The target is the Mycobacterium lipoprotein LppJ.

Target sequence: MFPHRHDSGHSANPLSDEQAEAQVVDAAKQISQLVSLPDVYGGFAFQSCNDQGVPPYRGAVEMSFRLPLDDRKGYPAEVDPDAFFDQIAATMVAHGWADGPPPGLHPNGRVINSNGVMAIMSWGPSPGWSRIQLYGECRNLTDHRGDGKTSWKKITDQLHKG

Starting nanobody, numbered sequentially along the chain: QVQLVESGGGLVQAGGSLRLSCAASGFTVRSNAMHWYRQAPGKEREWVAAISRGDGRTHYADSVKGRFTISRDNAKNTVYLQMNSLKPEDTAVYYCNVYDLDSSSGFVEYWGQGTQVTVSS

Backbone model:
């Protein structure tokens, strides 16, 4: 039996705070730009990958939006959210994302993944809202218990064409 | 802390007009879609109007289209609902609503306490 190799995977190397954030924020920007979500809201936080709240952490983005309203006379849209999520998934798969969750994961919702980012599309917490939750890799080793970076910060402006 | 305070309600004769105000604090009305809802006695709360963040596109429920106008004043951080040609069926408590990010809880819907509009026949 061979010992584990510490240099065997780029996925084993730590991500800096900036890299872990960019991993999920850049993915959210790609989704927003390709799907054209004109009123999308976004938040970012680091999340511990364990129930003890300690390292490692992953970057997390939540995108929130109402369904497209132009042909529905505003709110609430009568559009089937699951059909719209299928359209988003098809668009992103056409641009190199994989359909479904990474192997061994079974989150609830409509799922796609790319380059270590899992994106989960589901009904939002409020009526008429939908969300896309993005989770990066558990490769950030900074201890965030005391730096405020596990609190959500707004990234909405980053999700619009600049 | 996000707060929404509605005002401008009252008693008015059918065919009359009122302008409701929603004074916002803890966020900017330019950066958030803003909505008006209403709830008549014994009925479910229903959506009335919306103004989109940024470009300020407006949307209305069919029952009020052509009679009500939503607008905003970014300098005063206030959203308005101009209600013309009022009918008795417009009688309701009117609520202002916003969806915004809370640093602890994530995205949350906020509601004002409401302002009563009564339209007499």
């Amino acid at each position: 039996m061979f010992p584990h190799r510490h240099d065997s995977g780029h996925s084993a190397n730590p991500l800096s705070d900036e890299q872990a954030e960019a991993q999920v924020v850049d993915a959210a920007k790609q989704i927003s730009q390709l799907v054209s979500l004109p009123d999308v809201y976004g938040g970012f936080a680091f999340q511990s990958c364990n129930d003890q709240g300690v390292p490692p952490y992953r970057g997390a983005v939540e995108m929130s939006f109402r369904l497209p309203l132009d042909d529905r006379k505003g709110y609430p849209a009568e559009v089937d959210p699951d059909a719209f999520f299928d359209q988003i998934a098809a668009t992103m798969v056409a641009h190199g994302w994989a359909d479904g969750p990474p192997p061994g994961l079974h989150p609830n919702g409509r799922v796609i993944n790319s380059n270590g980012v899992m994106a989960i599309m589901s009904w939002g917490p409020s009526p008429g809202w939908s969300r896309i939750q993005l989770y990066g890799e558990c490769r950030n080793l900074t201890d965030h218990r005391g730096d405020g970076k596990t609190s959500w910060k707004k990234i909405t402006d980053q999700l619009h064409k600049g | 802390q996000v707060q929404l305070v509605e005002s401008g309600g009252g008693l008015v004769q059918a065919g009359g007009s009122l302008r409701l105000s929603c004074a916002a604090s803890g966020f900017t009305v330019r950066s958030n879609a803003m909505h008006w809802y209403r709830q008549a006695p014994g009925k479910e709360r229903e959506w009335v109007a919306a103004i989109s963040r940024g470009d300020g596109r407006t949307h209305y429920a069919d029952s009020v289209k052509g009679r009500f106008t939503i607008s905003r004043d970014n300098a005063k951080n206030t959203v308005y609902l101009q209600m013309n040609s009022l009918k008795p069926e417009d009688t309701a408590v009117y609520y202002c609503n916003v969806y915004d990010l809370d640093s602890s809880s994530g995205f949350v819907e906020y509601w004002g306490q409401g302002t009563q509009v009564t339209v007499s026949s």

The structures and binding effects described here, however plausible, are computed predictions and have not been measured.

## Candidate 1: L101V

The L101V variant of the binder is predicted to lose much of its affinity. In the starting design, L101 of CDR3 rests against target W152, K153 and K154, whereas with valine the complex has no reliable arrangement. The shorter, β-branched side chain probably cannot reach across this surface. The starting design remains the current lead.

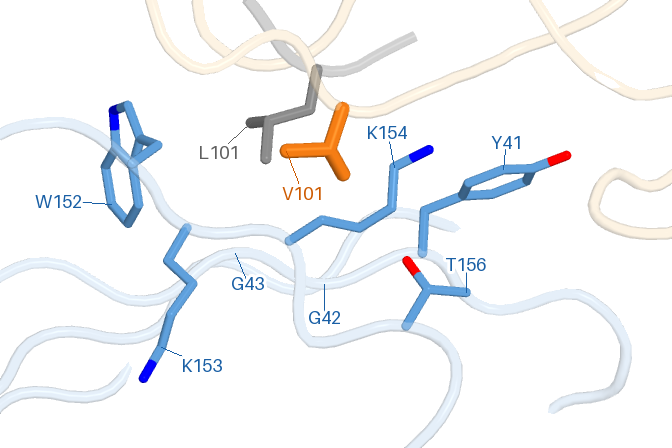
L101V beside target Y41, W152, K153 and K154, with the old side chain gray, the new one orange and target residues blue. Only one of the repeated predictions is pictured each time, with dashes for its possible hydrogen bonds; only those that persist from model to model count as bonds in the text.

## Candidate 2: S104Q

In simulations of the complex, the S104Q variant is predicted to bind more favorably than the current lead. Serine at this CDR3 position has no lasting contact with the target, while the longer glutamine reaches a hydrogen bond with target S151. Elsewhere, binder H59 meets target L69, and binder R53 loses its salt bridge to target D157. The added reach plausibly explains the gain, and S104Q is carried forward.

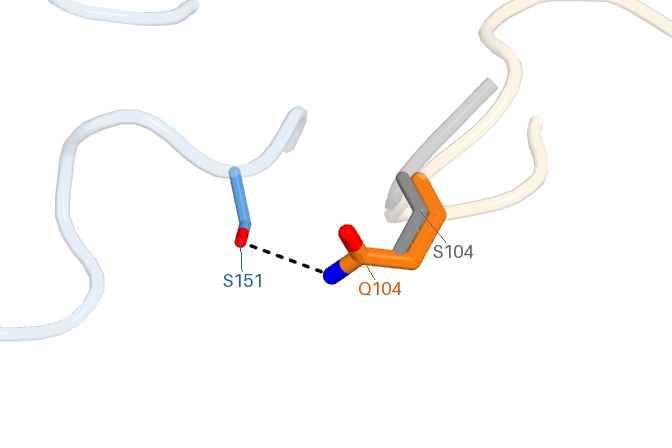
S104Q with target S151.

## Candidate 3: D102L

Following D102L, the target is expected to be bound far worse than by the current lead. D102 in CDR3 only grazes target W152, yet the leucine variant cannot be placed with confidence. The contacts do not explain so large a loss; the aspartate may help shape the loop. The change is dropped.

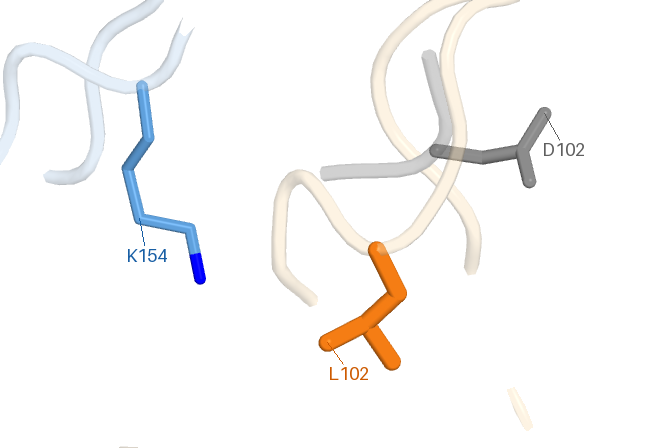
D102L near target K154.

## Candidate 4: S52G

The S52G variant is predicted to bind the target far less avidly than the current lead. S52 in CDR2 hydrogen-bonds to target D39, and with glycine no dependable binding mode emerges. Removing the hydroxyl likely costs that bond and may also loosen the loop. Serine stays.

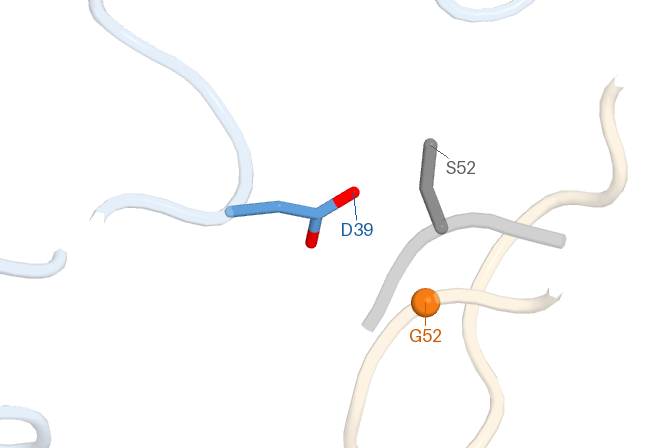
S52G with target D39.

## Candidate 5: F107L

The takeaway for F107L is that predicted binding deteriorates. The ring of F107 in CDR3 lies across target strand residues Y41, G42, E62 and S64, while the leucine variant's placement is uncertain. Leucine is hydrophobic too, but presumably covers this patch less well than a broad, flat ring. The current lead is unchanged.

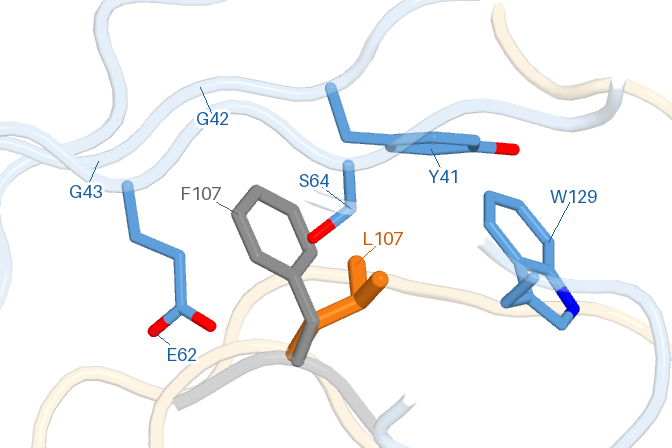
F107L among target Y41, G42, E62, S64 and W129.

## Candidate 6: F107Y

With F107Y on the binder, computed affinity falls steeply relative to the current lead. Tyrosine adds only a hydroxyl to the ring that covers the target strands, yet the complex is no longer well defined. The site may lack room for that group, or bury it without a hydrogen-bond partner. Phenylalanine is kept.

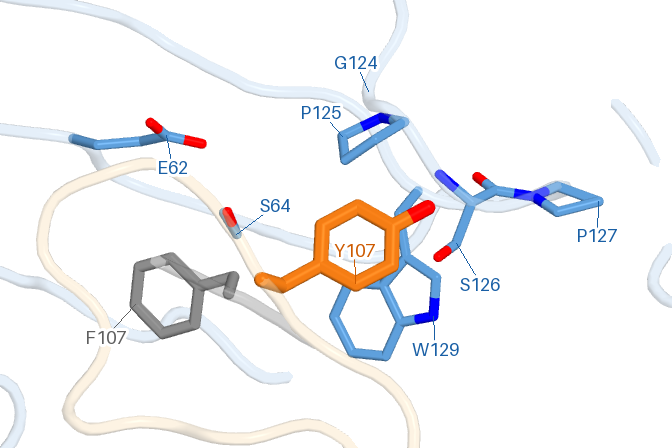
F107Y laid onto the earlier design's pose, near target E62, S64, P125, S126 and W129.

## Candidate 7: D100W

The D100W variant loses a great deal of predicted affinity. D100 in CDR3 forms a salt bridge with target K154, and the tryptophan variant finds no convincing fit. Both the missing charge and the added bulk could be responsible, and this change cannot separate them. Aspartate stays.

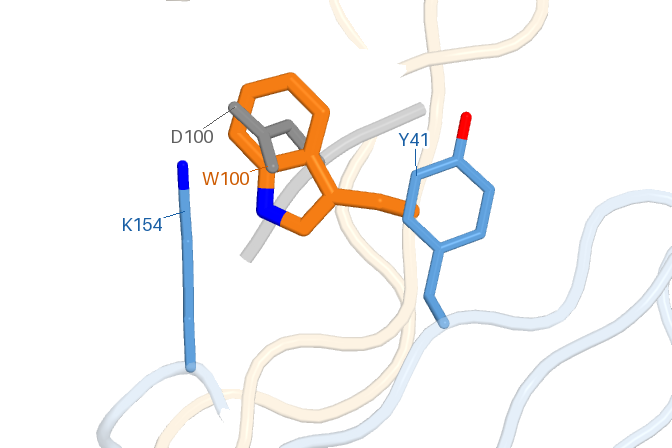
D100W laid onto the earlier design's pose, with target Y41 and K154.

## Candidate 8: L101F

In the modelled complex, the L101F variant is expected to bind more favorably than the current lead. Phenylalanine keeps leucine's contacts with target W152 and K154, leaves K153, and extends to target Y41, G42, G43 and E62. Glycines leave the strand backbone exposed, which probably suits a flat ring.

Elsewhere, binder R53 regains its salt bridge to target D157, and binder Y99 and F107 settle against target S126 and W129, respectively. Binder Y99 leaves target S64, and binder H35 eases off target R66. L101F joins S104Q in the current lead.

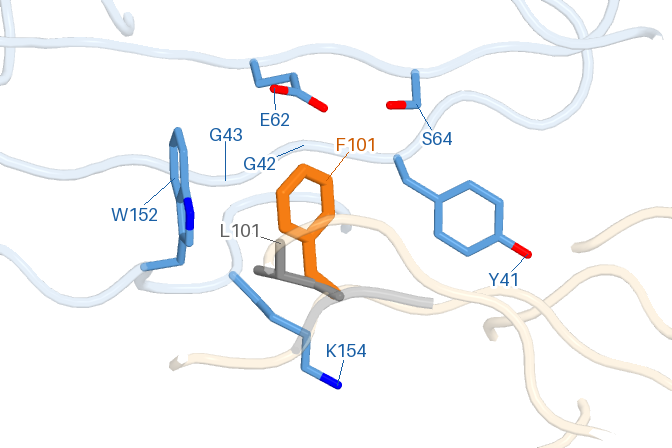
L101F among target Y41, G42, G43, E62, W152 and K154.

## Candidate 9: Y99I

Following Y99I, the target is predicted to be bound worse than by the current lead. Y99 in CDR3 touches target S126 and W129 and makes a backbone hydrogen bond to target Y41. Isoleucine keeps only the W129 contact. Binder F101 also loses target Y41 and E62, while binder F107 trades target W129 for E62, suggesting that tyrosine helps seat the neighboring rings. The change is set aside.

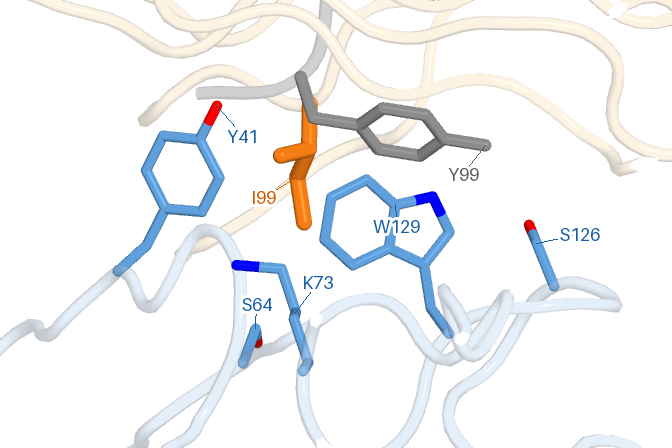
Y99I near target Y41, S126 and W129.

## Candidate 10: R53M

The R53M variant is expected to bind the target far more avidly than the current lead. R53 in CDR2 has a salt bridge to target D157, hydrogen bonds to target H160 and the V40 backbone, and packing against D39 and H160. Methionine instead nestles among target D39, Y41, T156 and H160, with a backbone hydrogen bond to D39.

Binder S31 now hydrogen-bonds to target D157, although binder W47 loses target Y75 and binder Y99 loses its backbone bond to target Y41. A flexible, nonpolar chain may fill this site without the cost of stripping water from a charge. R53M is carried forward.

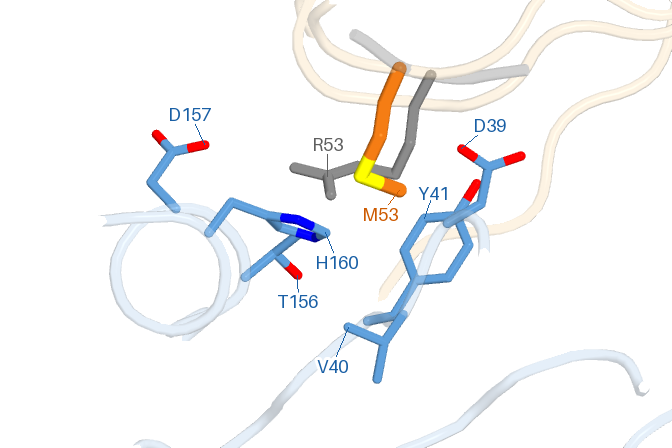
R53M among target D39, V40, Y41, T156, D157 and H160.

## Candidate 11: F101S

The takeaway for F101S is that computed binding deteriorates sharply. Binder F101 spans target Y41, G42, G43, E62 and W152, whereas the serine variant has no trustworthy bound structure. As with valine, a small side chain probably leaves this surface uncovered. Phenylalanine stays.

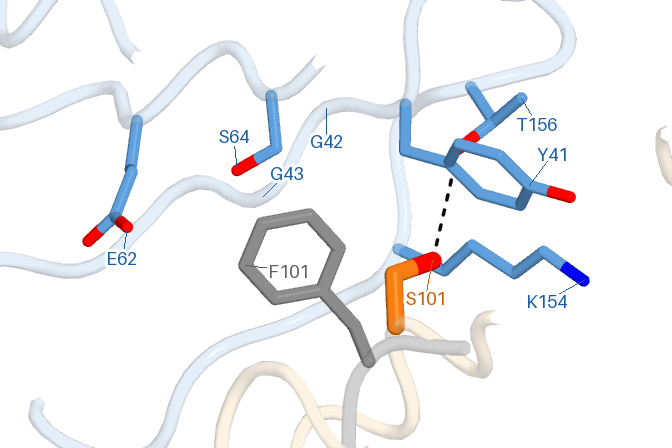
F101S beside target Y41, G42, G43 and E62.

## Candidate 12: Y99D

With Y99D on the binder, predicted affinity decreases relative to the current lead. Tyrosine now leans on target W129 and hydrogen-bonds to it. Aspartate touches target Y41 and W129, makes a backbone hydrogen bond to Y41 and forms a salt bridge with target R66, as does binder E109.

However, binder S31 loses its bond to target D157, and binder N32 and D100 lose packing against target Y41 and K154, respectively. The new charge pairs apparently do not repay the loss of the ring and these contacts. Tyrosine is kept.

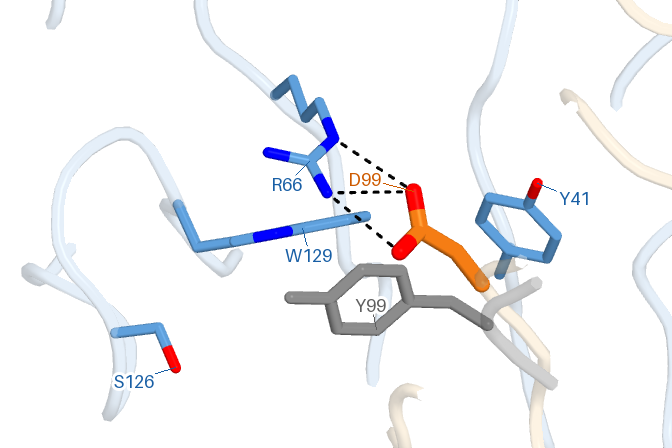
Y99D with target Y41, R66, S126 and W129.

## Candidate 13: F107M

The F107M variant is predicted to lose affinity. Methionine retains the ring's contacts with target Y41, S64 and W129 but misses P125. Binder Y99 swaps its hydrogen bond with target W129 for a backbone bond to Y41, and binder D100 loses packing against target K154. Together with leucine and tyrosine, this suggests a site fitted to an unsubstituted ring. The change is dropped.

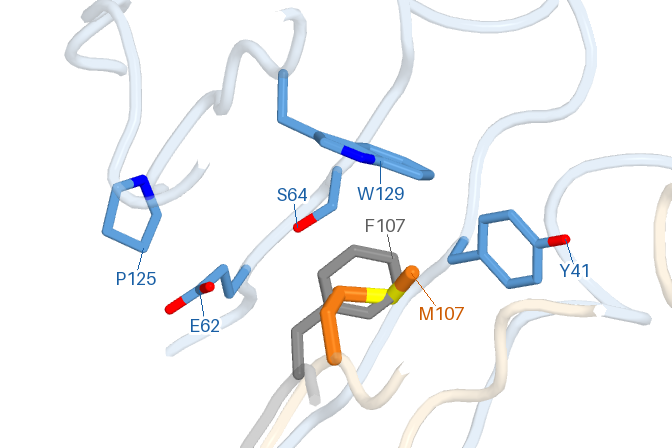
F107M among target Y41, S64, P125 and W129.

## Candidate 14: A33P

In simulations, the A33P variant is predicted to bind far less favorably than the current lead. A33 in CDR1 touches target D39 and makes a backbone hydrogen bond to target Y41. Proline still shows a backbone bond, but its packing moves from D39 to Y41, and binder N32 loses contact with that tyrosine. These modest shifts hardly account for the large loss; the rigid ring may strain the backbone. Alanine stays.

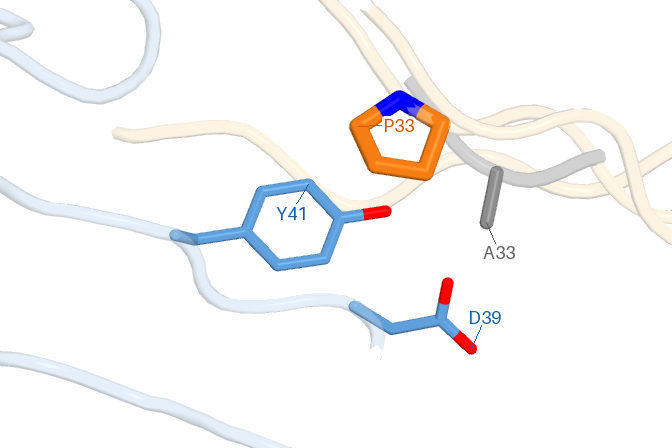
A33P beside target D39 and Y41.

## Candidate 15: H35D

Following H35D, the target is expected to be bound about as well as by the current lead. H35 in CDR1 merely brushes target R66, while aspartate forms a salt bridge with it. Binder A33, W47 and Y99 also gain contacts, but binder S31 and S52 lose their hydrogen bonds to target D157 and D39, and binder N32 leaves target Y41. The gains and losses seem to cancel, and the change is not carried forward.

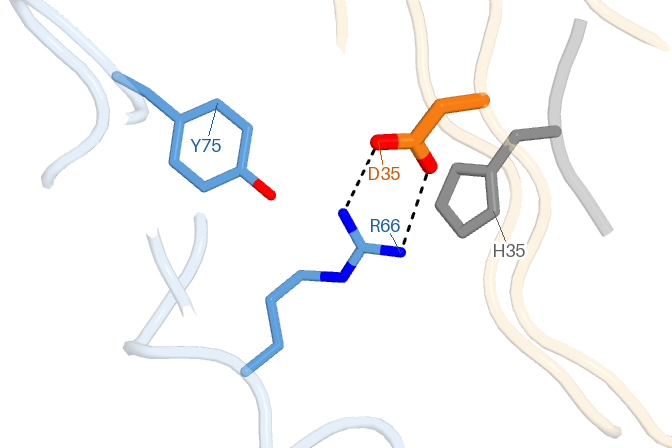
H35D with target R66 and Y75.

## Candidate 16: F101Q

The F101Q variant is predicted to bind far less avidly than the current lead. Glutamine reaches target W152 and K154 but gives up Y41, G42, G43 and E62. Binder D100 also loses packing against target K154, though binder Y99 regains its backbone bond to target Y41. Length alone appears insufficient here without a broad, nonpolar face. The current lead stands.

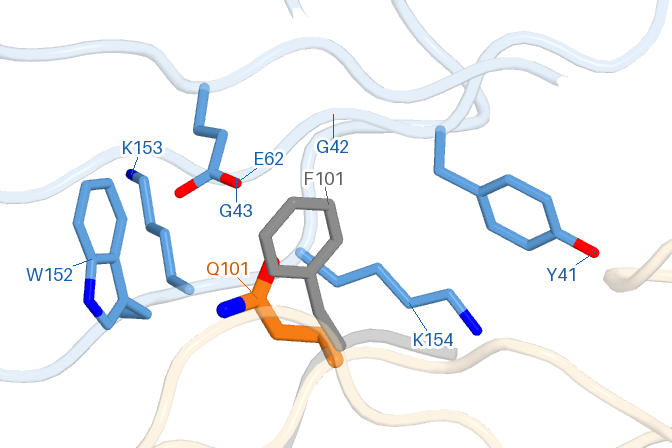
F101Q among target Y41, G42, G43, E62, W152 and K154.

## Candidate 17: G106S

The takeaway for G106S is that modelled binding deteriorates greatly. G106 in CDR3 only skims target W152, and serine makes no stable contact. Binder N32, D100 and F107 lose packing against target Y41, K154 and P125, respectively, while binder Y99 gains a backbone bond to target Y41. Glycine may allow a turn that positions the loop and that serine adopts poorly. Glycine is kept.

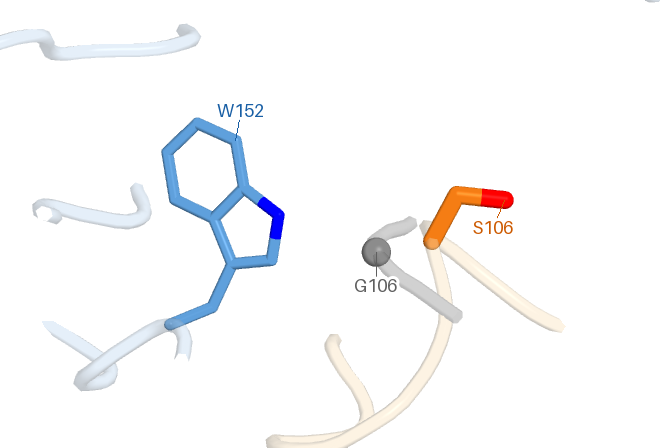
G106S near target W152.

## Candidate 18: M53V

With M53V on the binder, computed affinity drops far below that of the current lead. Of methionine's contacts with target D39, Y41, T156 and H160, valine keeps only H160, and the backbone hydrogen bond to D39 disappears. The site seems to need reach as well as nonpolar character. Methionine stays.

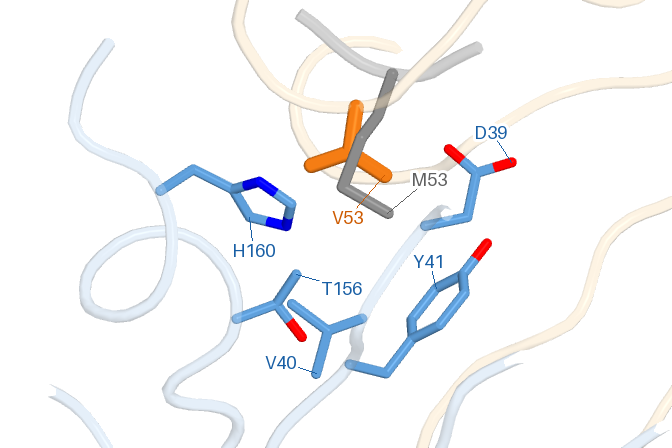
M53V among target D39, Y41, T156 and H160.

## The resulting design

The best design overall is candidate 10, which carries R53M, L101F and S104Q. It is predicted to bind far better than the starting nanobody, and its interface is modelled with confidence.

Final sequence: QVQLVESGGGLVQAGGSLRLSCAASGFTVRSNAMHWYRQAPGKEREWVAAISMGDGRTHYADSVKGRFTISRDNAKNTVYLQMNSLKPEDTAVYYCNVYDFDSQSGFVEYWGQGTQVTVSS

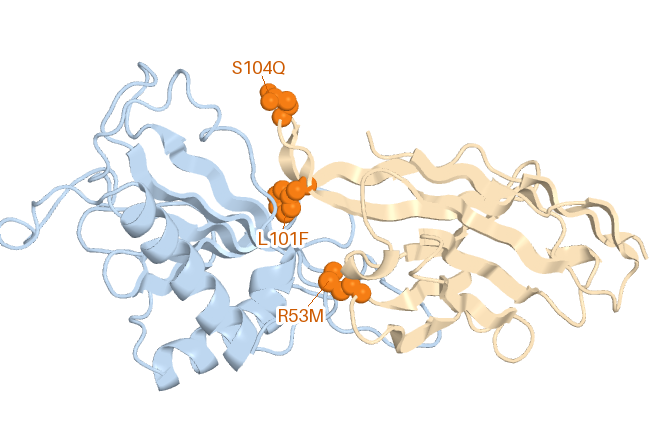
The whole final complex, with the target pale blue, the binder pale orange and the side chains that differ from the start as orange spheres.

## What LppJ wants from a binder

The predictions favor aromatic CDR3 side chains over the target strands around Y41 and the flanking W129 and W152. Phenylalanine does best among the residues tried at binder positions 101 and 107, as does tyrosine at 99. In CDR2, position 53 favors a long, flexible, nonpolar side chain that reaches among target D39, Y41, T156 and H160.

Polar contacts surround this core. Binder S52 pairs with target D39, binder D100 with target K154, and binder Q104 with target S151. Backbone hydrogen bonds link binder A33 and S103 to target Y41 and W152, respectively.

The predictions disfavor small or polar residues at binder position 101, valine at 53, loss of the ring at 99 or 107, and even an added hydroxyl at 107. They also argue against glycine at 52, tryptophan at 100 and proline at 33. Binder D102 and G106 appear worth keeping despite scant contact, perhaps for loop shape. New salt bridges to target R66 bring no predicted gain, so an added contact is best weighed against what the rest of the interface loses.